# Substitutions in an antibody Fv against an acyl carrier protein

The binder covers a largely helical surface of an acyl carrier protein from Actinomycetes, where a hydrophobic patch lies among polar and charged side chains. All structures and binding effects here come from computation, with nothing measured in an assay.

Target: MSTDTIEAVRGVVAQHAALERDPATLAPDDDLFDAGMTSHRSVNLMMALEEELDVEFPDSALTRETFTSLRSIATAVDQVRG

Starting Fv: VH: EVQLVQSGAEVKKPGESLKISCKGSGYTFTDYFLSWVRQMPGKGLEWMGFIAPDDGDTNYAPSFQGQVTISADKSISTAYLQWSSLKASDTAMYYCARGQGEIILNRFDSWGQGTLVTVSS VL: DIQMTQSPSSLSASVGDRVTITCRASQSIRSRLAWYQQKPGKAPKLLIYAASSLQSGVPSRFSGSGSGTDFTLTISSLQPEDFATYYCQQDYSSQGTFGQGTKVEIK

Predicted structure:
């Protein structure tokens, strides 16, 4: 698990998730839905991640569990990249 | 079996309010986005908007923003499409449709049977 | 917003014909395209998702191809039950935009 990937995800979250909490303050395992993520915001984040990181998530990764934290998102990104 | 059962046909006059329903069964209602799709007589499909029933979050196509309200009552697995003041141009078939998966808005693998709304003087 | 343009708007064909319908997106949608079949008085039915994946229960004579902006639905040998209107839909954005439809009629 790359800390570079977690930080890339944090950057996309900062630009696109519109969370109430400053993303710089999020620990990798902090629950993003507790920080203001919504279902619609998570879809927007998914689309932004695909564009910014040039990945395409498989259907199996498109779950609420995947979008629960910076770490879970970064894990999914790393799995797509190989 | 996944089913979406819609309320029956409606005949209304311009200016009247209306709320139609879509009841989901055979799946966990709060795990999936639900969309409404309009089809005007003889015309194509138009996506109107969705609701995420777990938190009530909605999004609308620009042409429907402010024209309708999408809502849900997750305790009875039911979504709604509502007009405060109908116009003759609202005459159409209205479908509800379920997105595939928790983060998959579109790709409608299940559809309701449709609700015909007729608005005439 | 992403615009989806289908062609042709309608076509006439005979049983056994190979039928090709195209859909063009106004910007790249990668492979996030679905195809639906709708018969008169019925709700649409999902045929193809992710541009080329066949939905369960759909006959193998239906196939989809393309990526980026240009997509094709092909019916390899048209059957009587395939006379219907076909719609493409992008699922790349939060807006579920449909194409205007292609009506396939008996010649």
């Amino acid at each position: 698990m790359s800390t570079d990937t977690i930080e890339a995800v944090r950057g996309v979250v900062a630009q696109h998730a519109a969370l109430e909490r400053d993303p710089a303050t999020l620990a990798p395992d902090d629950d993003l839905f507790d920080a203001g993520m919504t279902s619609h915001r998570s879809v927007n984040l998914m689309m932004a991640l695909e564009e910014e990181l040039d990945v395409e998530f498989p259907d199996s990764a498109l779950t609420r569990e995947t979008f629960t934290s910076l770490r879970s998102i970064a894990t999914a990104v790393d799995q797509v990249r190989g | 079996e996944v089913q979406l059962v819609q309320s029956g046909a409606e005949v209304k006059k311009p200016g009247e309010s209306l709320k139609i329903s879509c009841k989901g069964s055979g799946y966990t209602f709060t795990d999936y986005f639900l969309s409404w799709v309009r089809q005007m007589p003889g015309k194509g499909l138009e996506w109107m908007g969705f609701i995420a029933p777990d938190d009530g979050d909605t999004n609308y196509a620009p042409s429907f923003q402010g024209q309708v309200t999408i809502s849900a009552d997750k305790s009875i697995s039911t979504a709604y499409l509502q007009w405060s003041s109908l116009k003759a141009s609202d005459t159409a078939m209205y479908y509800c449709a379920r997105g595939q998966g928790e983060i998959i808005l579109n790709r409608f693998d299940s559809w309701g049977q449709g609700t015909l709304v007729t608005v005439s003087s | 917003d992403i615009q989806m343009t289908q062609s042709p708007s309608s076509l006439s064909a005979s049983v056994g014909d190979r039928v090709t319908i195209t859909c063009r997106a106004s910007q790249s949608i990668r492979s996030r395209l679905a195809w639906y079949q709708q018969k008169p008085g019925k709700a649409p039915k999902l045929l193809i998702y992710a541009a080329s994946s066949l939905q369960s229960g759909v006959p193998s004579r239906f196939s989809g191809s393309g990526s980026g902006t240009d997509f094709t639905l092909t019916i390899s040998s048209l059957q009587p039950e395939d006379f219907a209107t076909y719609y493409c839909q992008q699922d790349y954005s939060s807006q579920g935009t449909f194409g205007q439809g292609t009506k396939v009629e008996i010649k």

Numbering runs sequentially along each chain, and residues marked heavy or light are the binder's. Each variant is made from the baseline, the best design so far, and compared with it.

## Light R30Y and S94P

What happens to affinity when light R30Y and S94P are introduced? Predicted affinity falls, so the baseline stays.

In CDR-L1, light R30 forms a salt bridge with target D54 and hydrogen-bonds to the target backbone at E50 and V55. Tyrosine keeps none of this, a loss that likely outweighs the CDR-L3 proline's new packing against target M47.

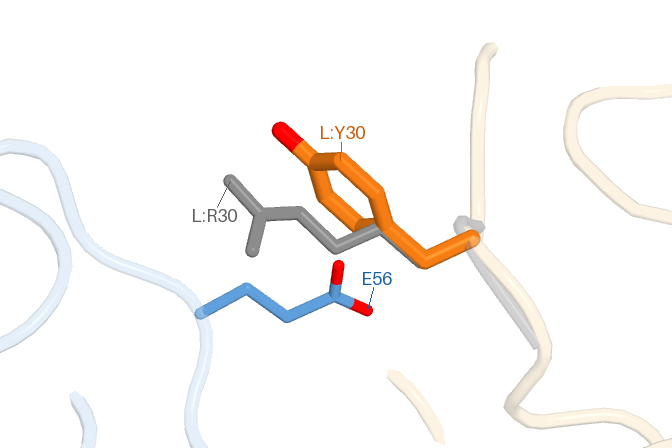
Light R30Y near target E56, with the old binder overlaid on the new pose, the old side chain gray, the new one orange and the target blue. In every panel, a dashed line is a polar contact in that particular model; the text follows the consensus of the predictions, so the two can differ.

## Heavy I103Q and R107F

Is heavy I103Q with R107F affinity-enhancing, affinity-reducing or neutral? It is predicted to be affinity-reducing, and is dropped.

Both positions lie in CDR-H3. Isoleucine nestles against target V43, M46, L62, T63 and F67, whereas polar glutamine only grazes L62. Phenylalanine forfeits arginine's salt bridge to target D59. Either loss could be responsible.

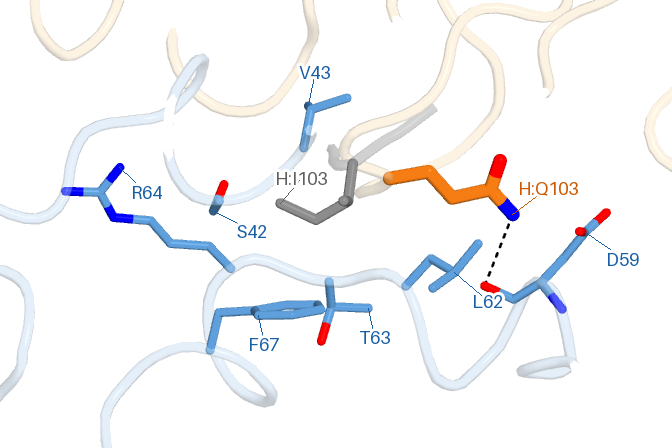
Heavy I103Q beside target V43, L62 and F67.

## Heavy D57E

What would you expect heavy D57E to do to binding? It is predicted to strengthen it, and joins the baseline.

The CDR-H2 aspartate hydrogen-bonds to target T38 and the H40 backbone. Glutamate, one carbon longer, bonds to the H40 side chain instead and still rests against it. Heavy P53 and D54 also gain contacts with target S39. The extra reach may help, though the contacts do not settle why.

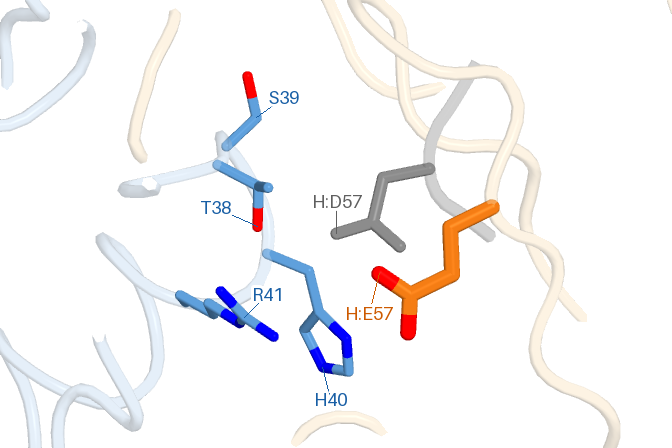
Heavy D57E with target T38, S39, H40 and R41.

## Heavy F33Q and light Y49H

Are heavy F33Q and light Y49H bad news for binding? Yes, modelled binding weakens, and neither is kept.

In CDR-H1, the heavy F33 ring lies against target S39, H40 and V43. Glutamine replaces that packing with hydrogen bonds to S39, while the framework histidine gains one to target D59. The new polar contacts apparently cannot make up for the ring.

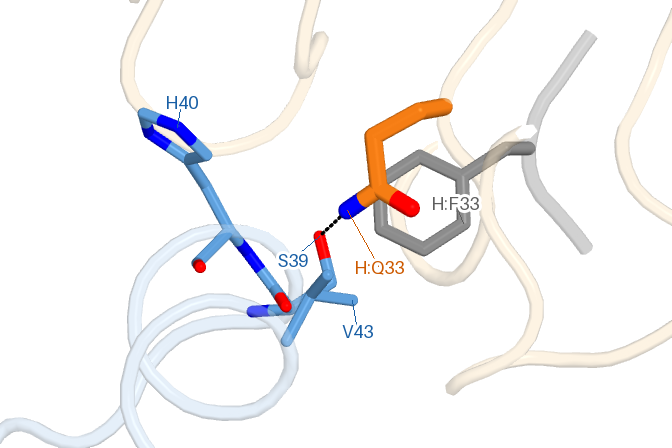
Heavy F33Q facing target S39, H40 and V43.

## Heavy I103N and L105Q

How do heavy I103N and L105Q affect the bound state? It is computed to be destabilised, so the baseline stands.

Asparagine hydrogen-bonds to target S42 and still meets V43 and L62, but loses M46, T63 and F67. Glutamine, also in CDR-H3, preserves leucine's contact with target V43. Reduced hydrophobic packing at heavy 103 is a plausible cause, though the pairing leaves this open.

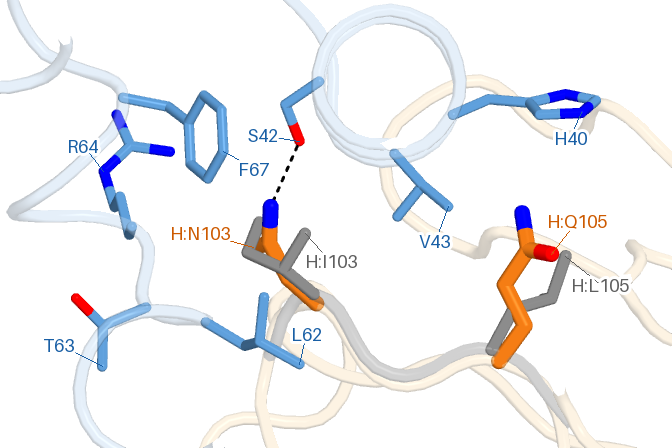
Heavy I103N and L105Q near target S42, V43, L62 and F67.

## Heavy L105Y and light Y49S

What becomes of affinity with heavy L105Y and light Y49S? It holds about steady in the prediction, and the baseline is unchanged.

Tyrosine retains leucine's contact with target V43, adds packing against H40 and M47, and hydrogen-bonds to H40 and N44. Serine bonds to target D59, which light Y49 only brushes. The new bonds may merely repay the cost of stripping water from polar groups.

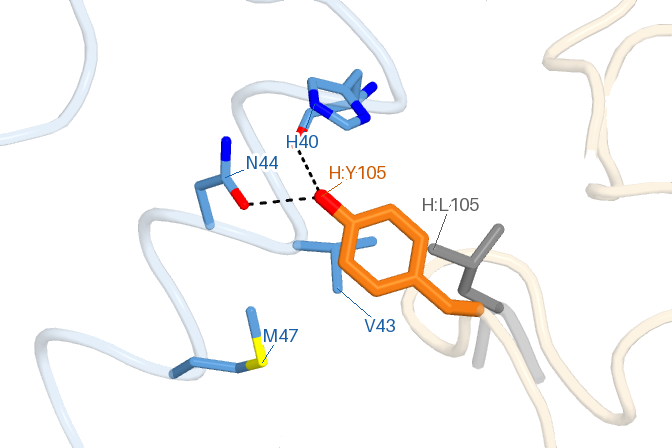
Heavy L105Y among target H40, V43, N44 and M47.

## Heavy P53E

How would you classify heavy P53E? It is modelled as affinity-reducing, and is set aside.

The CDR-H2 proline rests against target S39, while glutamate finds no lasting partner. Neighbouring heavy D54 loses its packing and backbone hydrogen bond with S39, although it gains a salt bridge to target R64. Proline's rigidity may help shape this loop.

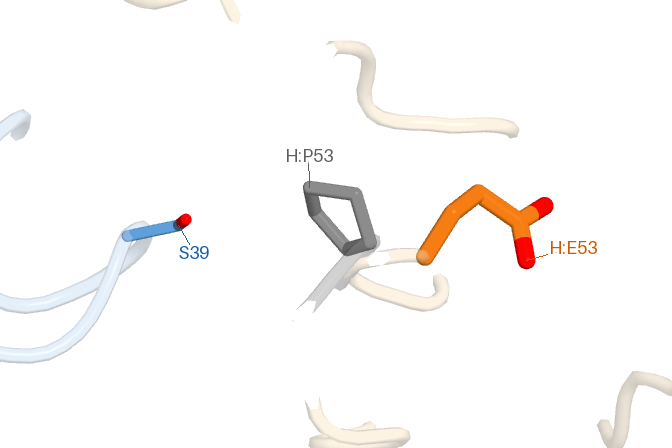
Heavy P53E near target S39.

## Heavy I103L and light R32H

What, if anything, should heavy I103L and light R32H do to binding? They are predicted to strengthen it, and both enter the baseline.

Leucine, hydrophobic but differently branched, occupies the same patch, giving up target M46 and adding S39 and R64. In CDR-L1, histidine replaces arginine's salt bridge to target E50 with a hydrogen bond and no longer leans on M46. Neither substitution can be credited alone.

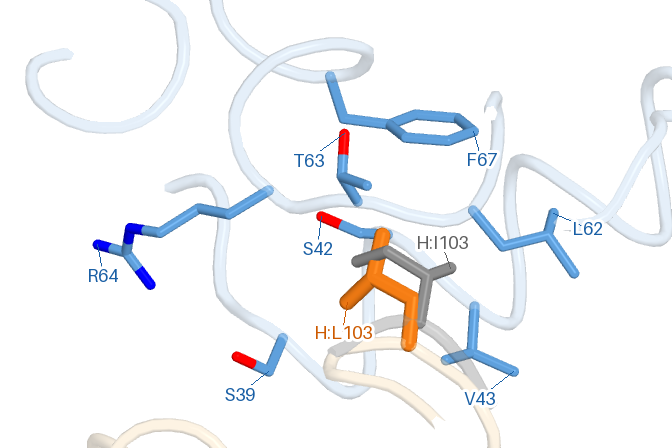
Heavy I103L against target S39, V43, L62, R64 and F67.

## Heavy E57D and L103M

Do heavy E57D and L103M spell trouble for binding? No, the predicted effect is neither good nor bad, and the baseline stays.

Aspartate here keeps glutamate's contacts with target H40. Methionine loses target S39 and R64 but still covers the hydrophobic patch. Reversing the earlier gain at heavy 57 has no clear cost in this pairing, so that gain may depend on context.

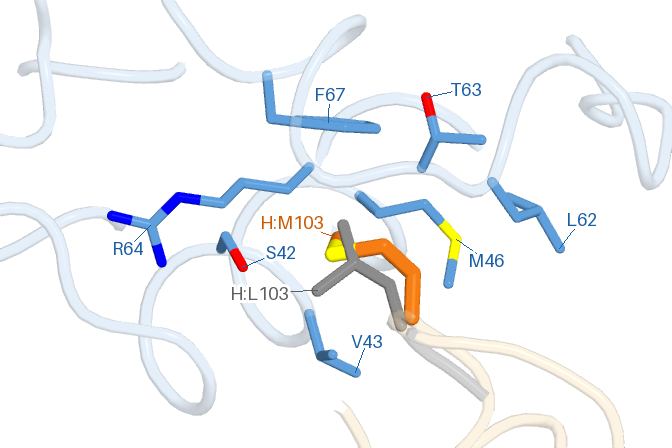
Heavy L103M beside target V43, M46, L62 and F67.

## Heavy F33L and light S31T

How would you characterise the impact of heavy F33L and light S31T? The modelled bound state is greatly destabilised, and both are discarded.

Leucine only skims target S39 and V43, where the ring packs against both and H40. Heavy L105 also loses target V43. The CDR-L1 threonine gains a hydrogen bond to target E56, so the missing aromatic face is the likelier cause.

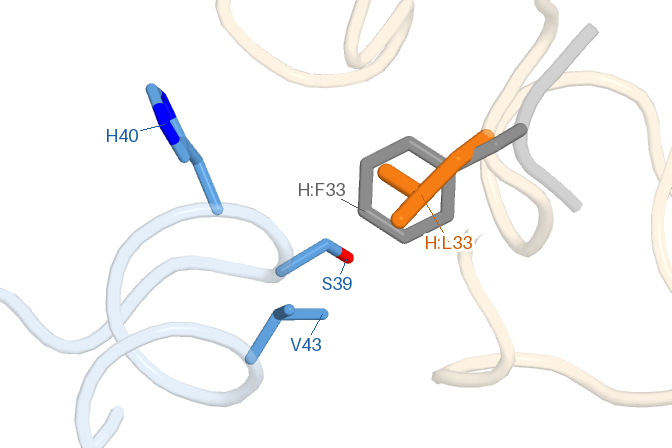
Heavy F33L with target S39, H40 and V43.

## Heavy L103M

What happens to affinity with heavy L103M alone? Computed affinity is about level, and leucine stays.

Methionine again gives up target S39 and R64 while retaining S42, V43, L62, T63 and F67. The patch seems to accept more than one shape of sizeable nonpolar side chain.

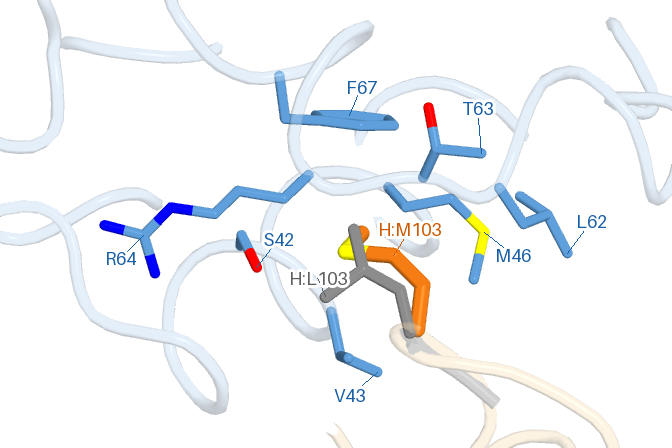
Heavy L103M near target S42, V43, L62 and F67.

## Heavy L103I and light S93I

Does heavy L103I with light S93I count as enhancing, reducing or neutral? It is neutral for predicted affinity, leaving the baseline in place.

Heavy I103 covers the same target residues as methionine. In CDR-L3, light I93 makes no stable contact where serine brushes target M47. Leucine's edge over isoleucine, if any, therefore looks small.

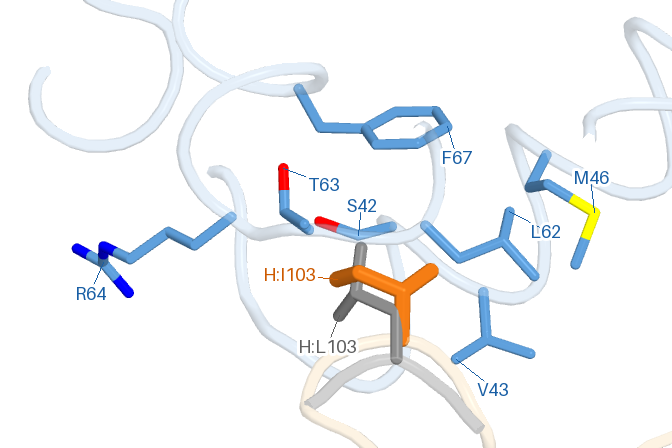
Heavy L103I against target V43, L62, T63 and F67.

## Heavy I104V and light H32K

What would you expect of heavy I104V with light H32K? Binding is predicted to change little, and neither is adopted.

The smaller valine in CDR-H3 still reaches target L62. Lysine turns histidine's hydrogen bond with target E50 into a salt bridge. Both positions keep their partners, which may explain the tolerance.

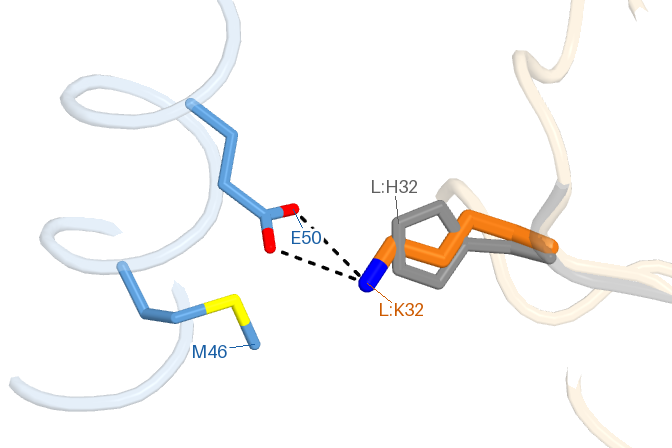
Light H32K beside target M46 and E50.

## Heavy L103S

Is heavy L103S bad news for binding? Yes, predicted binding is far weaker, so leucine is retained.

Small, polar serine only grazes target T63 and R64, abandoning leucine's broad packing. The binder shifts, with heavy I104 now meeting target F67 and heavy F33 losing target H40. This lone substitution suggests that nonpolar bulk at heavy 103 anchors the pose.

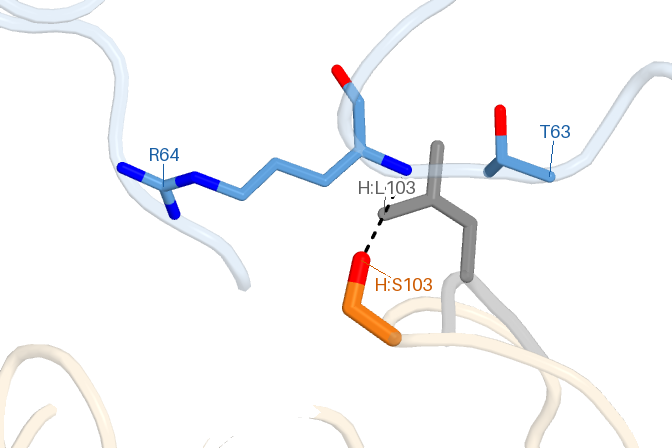
Heavy L103S near target T63 and R64, with the old binder overlaid on the new pose.

## Heavy D55E and D109A

What do heavy D55E and D109A do to the bound state? It is predicted to be stabilised, and both are kept.

In CDR-H2, aspartate scarcely reaches target T38. The longer glutamate packs against it, hydrogen-bonds to the side chain and backbone of target S39, and forms a salt bridge with R64, while heavy D54 gives up its bonds to S39. Heavy 109, in CDR-H3, has no lasting target contact before or after. Glutamate offers the more visible explanation, but alanine could act indirectly.

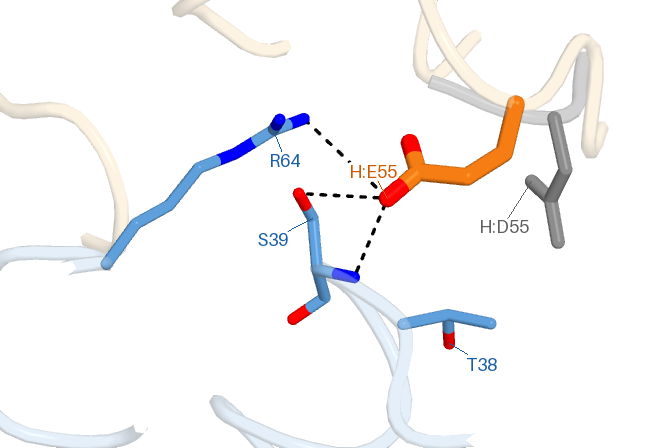
Heavy D55E with target T38, S39 and R64.

## What this target wants from a binder

The best design carries heavy D55E, D57E, I103L and D109A with light R32H. It is predicted to bind far better than the starting Fv, and its interface is modelled with confidence.

Final Fv: VH: EVQLVQSGAEVKKPGESLKISCKGSGYTFTDYFLSWVRQMPGKGLEWMGFIAPDEGETNYAPSFQGQVTISADKSISTAYLQWSSLKASDTAMYYCARGQGELILNRFASWGQGTLVTVSS VL: DIQMTQSPSSLSASVGDRVTITCRASQSIRSHLAWYQQKPGKAPKLLIYAASSLQSGVPSRFSGSGSGTDFTLTISSLQPEDFATYYCQQDYSSQGTFGQGTKVEIK

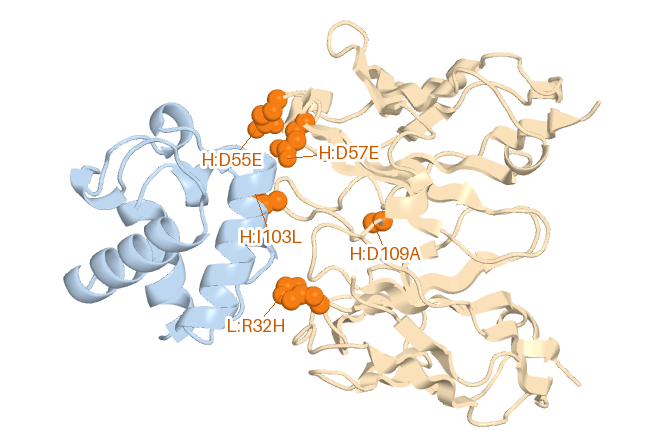
The final complex, with the target pale blue, the binder pale orange and the substituted side chains as orange spheres.

The predictions favor a sizeable hydrophobic side chain at heavy 103 against target V43, L62 and F67, with leucine, isoleucine and methionine faring similarly. They also favor phenylalanine at heavy 33 over target S39, H40 and V43, although its replacements are seen only in paired substitutions.

Around this core, the favored design has proline at heavy 53 and glutamates at heavy 55 and 57, reaching target S39, R64 and H40. Arginines at light 30 and heavy 107 meet the acidic edge at target D54 and D59, while histidine or lysine at light 32 serves target E50. Heavy 104 appears to tolerate valine, and heavy 105 tyrosine.

The predictions argue against small or polar residues at heavy 103, removing the heavy 33 ring, and glutamate at heavy 53. Less certainly, they discourage replacing those two arginines with aromatics. They favor keeping the core packed over trading its packing for extra hydrogen bonds.